The target is an SH3 domain-containing protein from Sphingomonas.

Target sequence: MKALFALTAAMLAALPASASAAGPIGGQFEMFDVAVQGNRVIGRYLEEQGTGPGRRCSFTFAGTLRPDGHAAVTAHGIGSPPLSGTLSLRNDELTLSLPQVNRVGGCSVPQGEPMSGTRTLTSPWIGLAQVTVPRARFRAAPTAKPSPRYVVQGDLVGILRHTGGAMLVEYASGEGRPIRGWIGTGEARSVAP

Starting minibinder: MVRRRRMSRRRREGLAAGDPDLRRRAVARVKSLIERFDTDLPNFKSDEEIIAFLLKNNISVAA

Folding the sequences together gives this model.
């Protein structure tokens, strides 16, 4: 009689049972860049038409998402007091109602019309940051050597996570595939709520 | 999911009309991208080719 001892390794990977139930996801919606962390949303709008008055409309906004994907938001733009508005963040469409948006320097949106964008990038950004150094070189890991790829002062990046004095960011130019890399946390300033 | 980001209508109209500030910024951003990254963009021979490419493909390069 042969004694066969089979050691069966139970290779049951824990299935992420709730992965499909994740809430709204950040990314780009045409002229909007959006980050979501929990129920908190941060965004940046930018439309450039040229230089000079009325030719560049830019502001940030932040709020708390309700389960239906709506948020009351506060927006901040140059030359304006804080503005109140309403965000609808759906899977493929962002709508922002900001009735006093024309108080922001360079904004000339038709009165009473909501602003909207169709999703052009899905990315799990938890924050937004603007590069503050002339060149922030990407690293493959928090402590790795700098690579030839870099972002420049004024570039907006999505934050994917933080580790010590570094953060994993994503730069999306809009022409193609976004690029991810680690930069120092001191190389960009986070967009405040 | 990733798609090329479309221009706003006002930006597209300004580029097509030859607005010097929009043209200058758009060209500078495309050239900066090519310098900083290994892009799949064409080998442009002039600034006018860059503008024509952006208009033909309706692309907004990041601000």
């Amino acid at each position: 009689m042969k004694a066969l001892f089979a050691l069966t390794a139970a290779m049951l990977a824990a299935l992420p049972a709730s992965a499909s139930a994740a809430g709204p996801i950040g990314g780009q919606f045409e002229m909007f860049d959006v980050a979501v962390q929990g129920n908190r949303v941060i965004g940046r709008y930018l439309e450039e038409q040229g230089t000079g008055p009325g030719r560049r409309c830019s502001f940030t906004f932040a709020g708390t998402l309700r389960p239906d994907g709506h948020a009351a938001v506060t927006a901040h733009g140059i030359g304006s007091p804080p503005l109140s508005g309403t965000l609808s963040l759906r899977n493929d469409e962002l709508t922002l109602s900001l009735p006093q948006v024309n108080r922001v320097g360079g904004c000339s949106v038709p009165q009473g019309e909501p602003m909207s964008g169709t999703r052009t990038l899905t990315s799990p950004w938890i924050g937004l940051a603007q590069v503050t150094v002339p060149r922030a070189r990407f690293r493959a890991a928090p402590t790795a050597k700098p690579s030839p790829r870099y972002v420049v002062q004024g570039d907006l990046v999505g934050i994917l996570r933080h580790t010590g004095g570094a953060m994993l960011v994503e730069y999306a130019s809009g022409e193609g595939r976004p690029i991810r890399g680690w930069i120092g946390t001191g190389e960009a300033r986070s967009v405040a709520p | 999911m990733v798609r090329r980001r479309r221009m706003s209508r006002r930006r597209r109209e300004g580029l097509a009309a030859g607005d010097p500030d929009l043209r200058r910024r758009a060209v500078a951003r495309v050239k900066s991208l090519i310098e900083r990254f290994d892009t799949d963009l064409p080998n442009f021979k002039s600034d006018e080719e860059i503008i024509a490419f952006l208009l033909k493909n309706n692309i907004s390069v990041a601000a």

All structures and changes in binding described here are computational predictions, not experimental observations.

## Design 1: R4H, S60Q, A62T

The binder's loop residue R4 hydrogen-bonds to the backbone of target E175. Near the other end, S60 grazes target S173 and G174, while A62 rests against target Y171 and S173.

Introducing R4H, S60Q and A62T leaves predicted affinity about unchanged, so the starting binder remains the running best. H4 and Q60 only brush the target. T62 keeps alanine's backbone hydrogen bond with S173 and adds one to Y171, which may offset the bond lost at position 4.

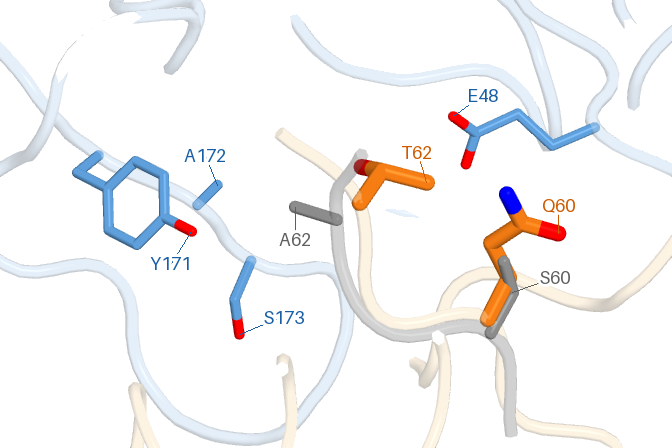
A62T and S60Q near target E48, Y171 and S173, with old side chains gray, new ones orange and target residues blue. The close-ups each come from a single predicted structure, whose polar contacts are dashed; the text counts only contacts that most of the models share.

## Design 2: M1L, R29K, R36K

Binder M1 lies against target R119 and T120. In helix 2, R29 pairs with target E48, while R36 pairs with target D155, touches Y150 and V152, and hydrogen-bonds to the Y150 backbone.

The M1L/R29K/R36K variant is predicted to bind far less strongly, and it has no reliable modelled pose. Lysine keeps the charge but lacks arginine's flat, branched tip, which can hold several partners at once. That could matter at position 36, though none of these changes is tested alone.

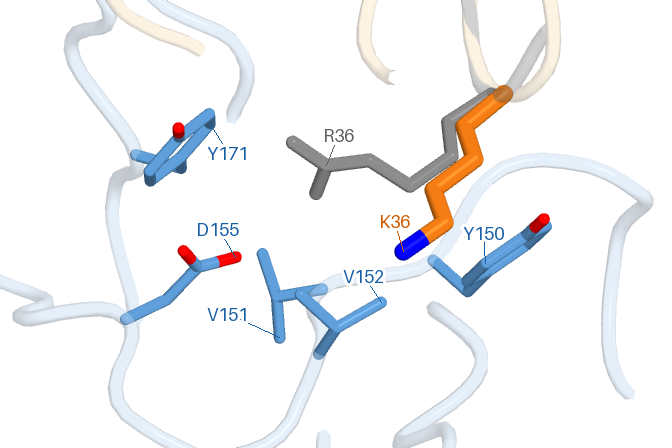
R36K, overlaid on the earlier pose, near target Y150, V152 and D155.

## Design 3: R11Y

R11, in the binder's first helix, forms a salt bridge with target E48.

If the binder is given R11Y, it is predicted to bind better, and this becomes the running best. Y11 leans against E48, and binder L22 and D19 settle against target E48 and G50, while binder A62 leaves S173. Since binder R25 and R29 already supply charge to E48, a ring may be more useful here than another arginine.

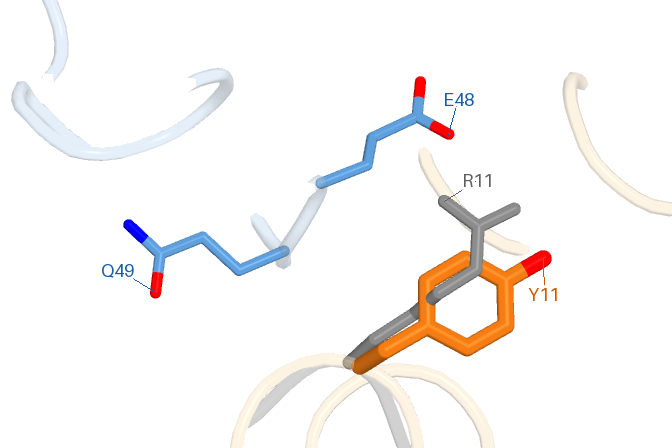
R11Y beside target E48 and Q49.

## Design 4: A62H

In the running best, the binder's C-terminal loop places A62 against target E48.

Following A62H, predicted binding is greatly reduced. H62 touches target L46 and S173 and makes backbone hydrogen bonds to Y171 and S173. However, the recently gained D19 and L22 contacts disappear, as does the salt bridge from binder R10 to target E47. The larger ring may find its place at the expense of the fit elsewhere.

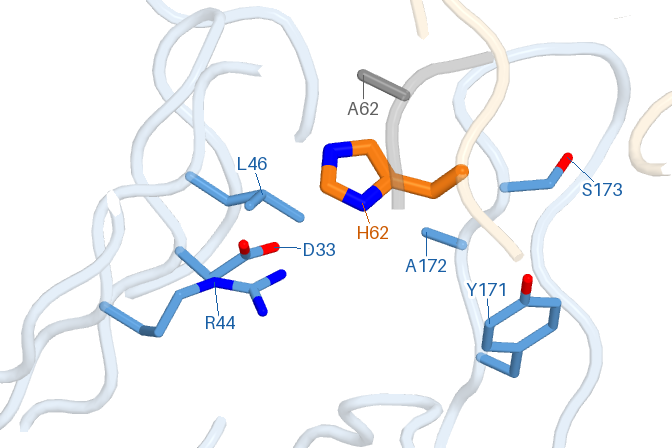
A62H near target L46, Y171 and S173, with the old binder overlaid on the new pose.

## Design 5: F53Y

F53 sits in the binder's third helix and has no lasting contact with the target.

F53Y, compared with the running best, is predicted to reduce affinity sharply. Y53 finds no steady partner either. Binder R29 switches from target E48 to D155 and Y171, and the R10–E47 and L22–E48 binder–target contacts go. The effect looks indirect, and the contacts do not show how a hydroxyl causes it.

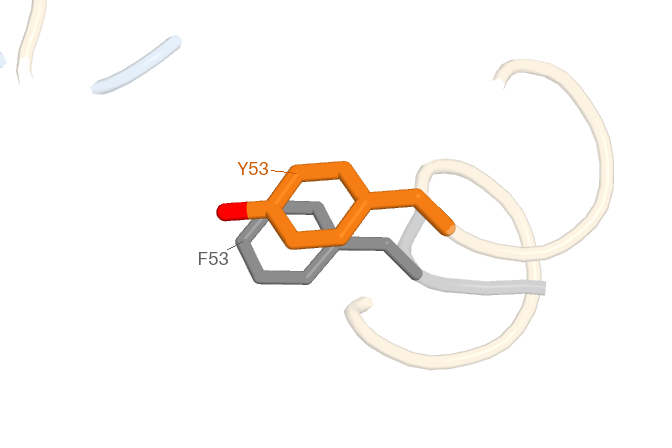
F53Y, with no target residue close enough to be drawn.

## Design 6: S8K, F53Y, A62H

The binder's loop residue S8 touches target M31 and hydrogen-bonds to E47. F53 is clear of the target, and A62 meets target E48.

Carrying S8K, F53Y and A62H, the binder is expected to attach much less firmly. K8 still touches M31 and E47 but without the hydrogen bond, Y53 skims target E175, and H62 lies against target M31, L46 and E48. Binder R5 loses its backbone bond to target G174. Both F53Y and A62H fare badly alone, so this says little about lysine.

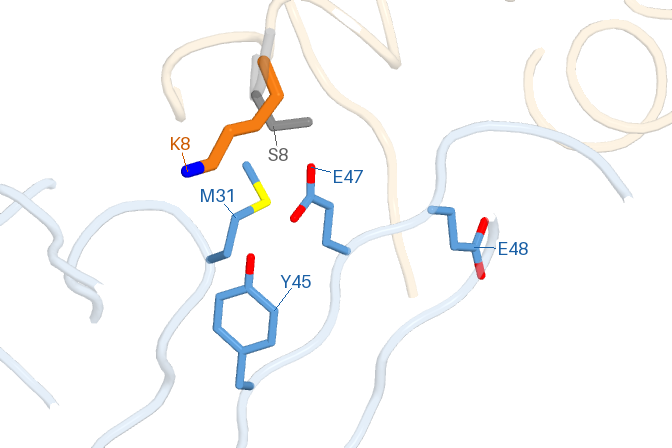
S8K near target M31, E47 and E48.

## Design 7: S8N

Here only binder S8 changes, the serine that sits against target M31 and hydrogen-bonds to E47.

Introducing S8N greatly decreases predicted affinity, and the binder cannot be placed with confidence. Asparagine can also donate hydrogen bonds, but its short, branched amide may fit this spot poorly. Without a dependable pose, that is a guess.

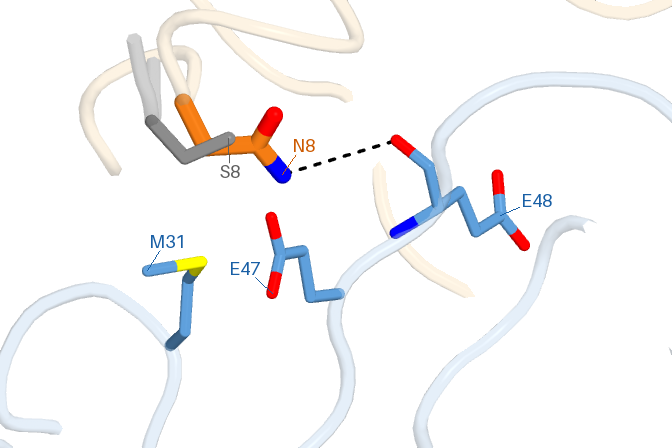
S8N near target M31, E47 and E48.

## Design 8: R36I, F37N, L41V

Binder R36 engages target Y150, V152 and D155. In the following loop, F37 nestles against target R149, Y171 and I179, and L41 grazes target E175.

The R36I/F37N/L41V variant is expected to bind far less strongly, with no trustworthy pose. Isoleucine cannot form a salt bridge, and asparagine is a small, polar substitute for a ring on a largely hydrophobic patch. Either loss is a plausible cause, but the changes cannot be separated.

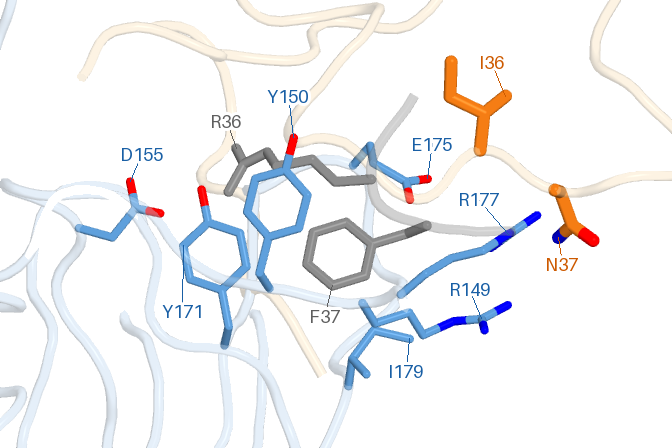
R36I and F37N, overlaid on the earlier pose, near target R149, Y150, D155, Y171 and I179.

## Design 9: S8K, I59V, A62H

Binder S8 contacts target M31 and E47, while the C-terminal loop sets I59 against target E175 and A62 against E48.

If the binder is given S8K, I59V and A62H, it is predicted to bind worse. K8 keeps both neighbors and adds a salt bridge to target E30, V59 stays on E175, and H62 only brushes target Y171 and S173. Every design containing H62 so far has lost ground, which makes histidine the leading suspect.

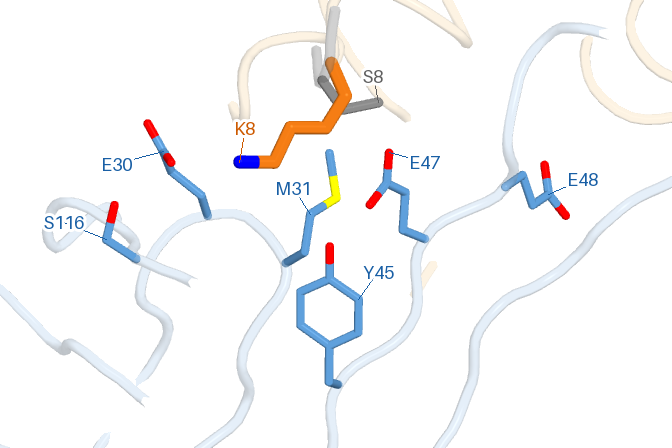
S8K near target E30, M31 and E47.

## Design 10: S8K, F53Y, I59V

Again, binder S8 starts against target M31 and E47, F53 has no steady partner, and I59 touches target E175.

Following S8K, F53Y and I59V, predicted binding is enhanced, and this becomes the running best, with Y11 retained. K8 lies along M31 and E47. Y53 now hydrogen-bonds to E175, V59 stays against it, and binder R4 forms a salt bridge with it. Binder A62 regains its backbone bond with target S173.

F53Y alone is harmful, so the changes appear to depend on one another. Perhaps the smaller valine lets tyrosine reach E175, though no variant isolates that effect. The R10–E47 salt bridge is lost here too, so its loss alone is unlikely to explain the earlier setbacks.

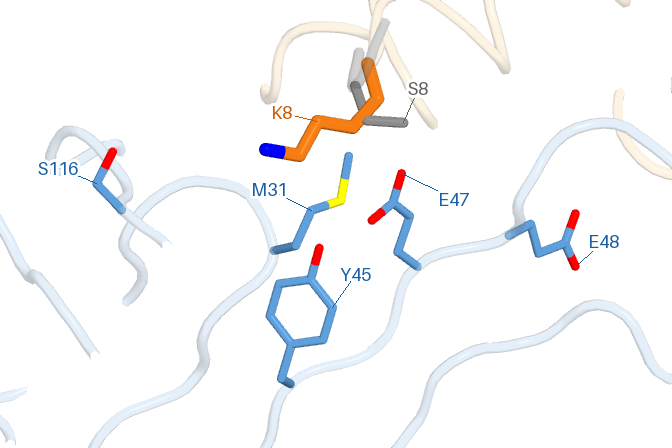
S8K near target M31, Y45 and E47.

## Design 11: V61Q

V61, in the binder's C-terminal loop, makes only glancing contact with target S173 and E175.

V61Q, compared with the running best, is predicted to reduce affinity greatly, and no convincing pose emerges. Such light contacts do not account for the drop. A branched, hydrophobic side chain may help shape this loop in a way that glutamine cannot.

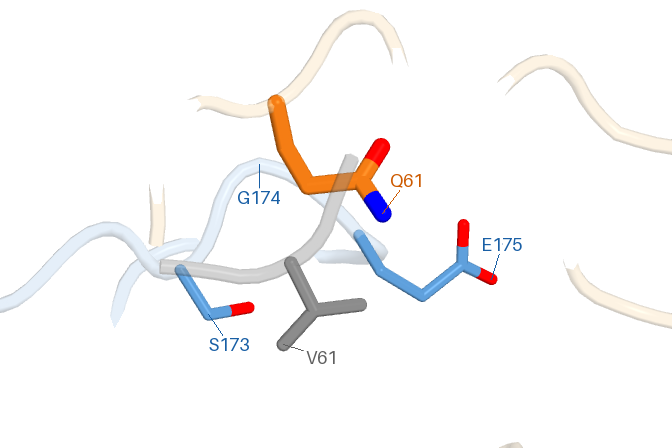
V61Q, overlaid on the earlier pose, near target S173, G174 and E175.

## Design 12: K45A, Y53F, V59I

The binder's loop residue K45 has no steady target contact. Y53 hydrogen-bonds to target E175, which V59 also touches.

Carrying K45A, Y53F and V59I, the binder is expected to attach much less firmly. A45 stays clear of the target and I59 still meets E175, but F53 loses contact, and binder A63 gives up its backbone bond to target Y171. This fits a joint role for Y53 and V59, although K45A may contribute.

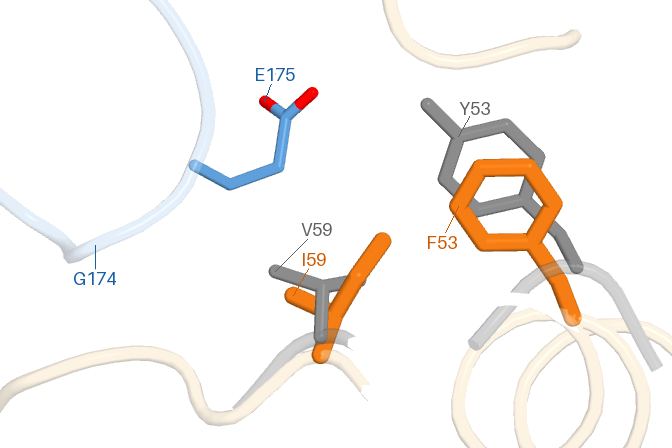
V59I and Y53F near target G174 and E175.

## Design 13: V2I

V2, in the binder's N-terminal loop, rests against target P178.

Introducing V2I greatly decreases predicted affinity. I2 still touches P178, and binder K8 even gains a salt bridge to target E30. The contacts do not explain why one extra carbon costs so much.

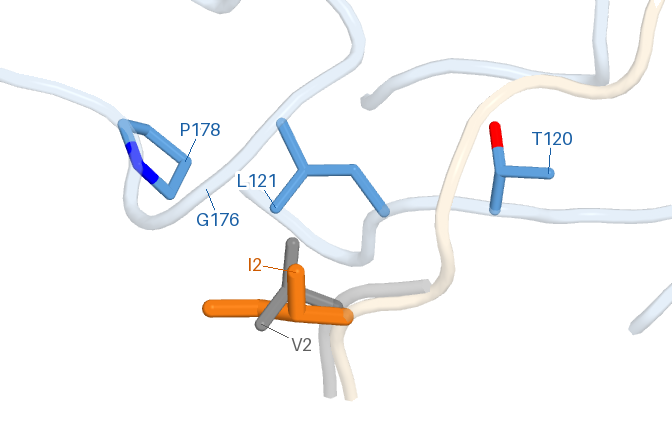
V2I near target T120, L121 and P178.

## Design 14: V61I

This change returns to binder V61, which skims target S173 and E175.

The V61I variant is predicted to bind about as strongly, and the running best stands. I61 makes fuller contact with E175, while binder A63 loses its backbone bond to target Y171. The contrast with glutamine supports a preference for a branched, hydrophobic residue here.

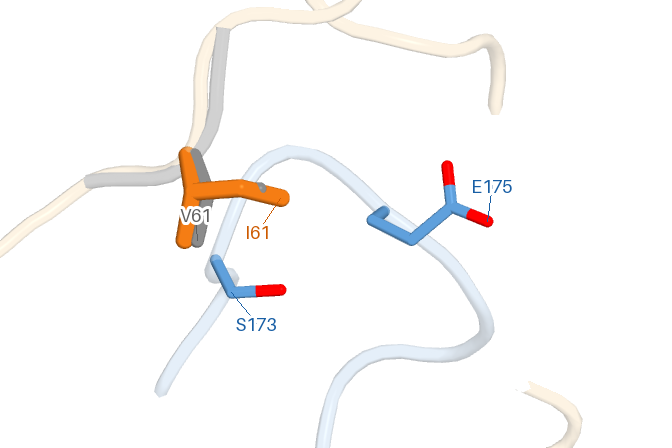
V61I beside target S173 and E175.

## Design 15: D19L, R25L, V61Q

The binder's loop residue D19 grazes target G50, R25 in helix 2 pairs with target E48, and V61 lightly touches target S173 and E175.

If the binder is given D19L, R25L and V61Q, it is expected to bind far worse. The pose shifts: L19 has no steady partner, L25 lies against target E48, G50 and T51, and Q61 brushes target T120 and G174. Binder M1 loses its hold on target R119, T120 and T122. Losing the salt bridge may hurt, but V61Q is already very damaging alone.

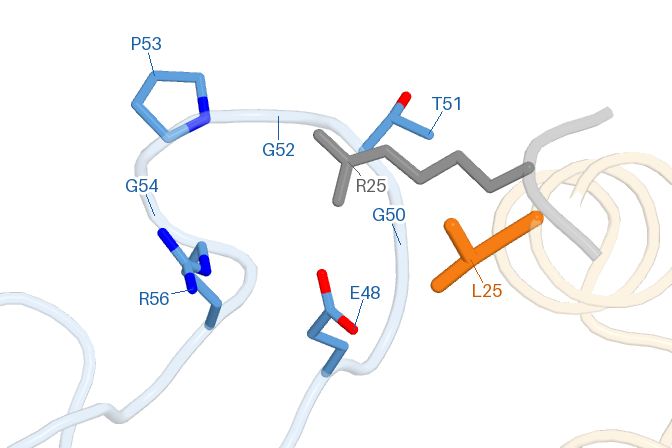
R25L near target E48, G50 and T51.

## What the target wants

The best overall is design 10, carrying S8K, R11Y, F53Y and I59V, and it is predicted to bind far better than the starting binder.

Final sequence: MVRRRRMKRRYREGLAAGDPDLRRRAVARVKSLIERFDTDLPNFKSDEEIIAYLLKNNVSVAA

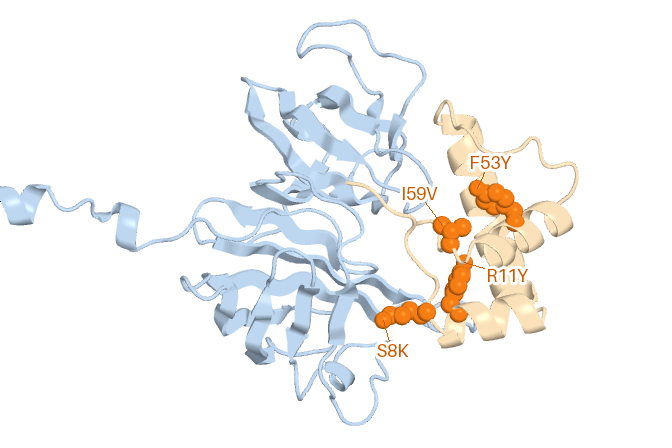
The final complex, with the target pale blue, the binder pale orange and the side chains that differ from the start as orange spheres.

The predictions favor a binder that surrounds the target's glutamates with both charged and uncharged side chains. Target E48 takes binder R25 and R29 plus the ring of Y11. Target E175 takes R4, L41, V59 and the hydroxyl of Y53, a tyrosine that helps only in company with K8 and V59.

Binder R36 holds target Y150 and D155, and F37 covers target R149, Y171 and I179. Keeping an arginine and an aromatic ring there looks safest, though neither is changed alone. At the binder's ends, M1, R3, R5, A62 and A63 make backbone hydrogen bonds to target T122, T120, G174, S173 and Y171, respectively.

The predictions also favor valine at binder position 2, serine or (in the final combination) lysine at 8, valine or isoleucine at 61, and a small residue at 62. They argue against V2I, S8N, V61Q, A62H and F53Y on its own.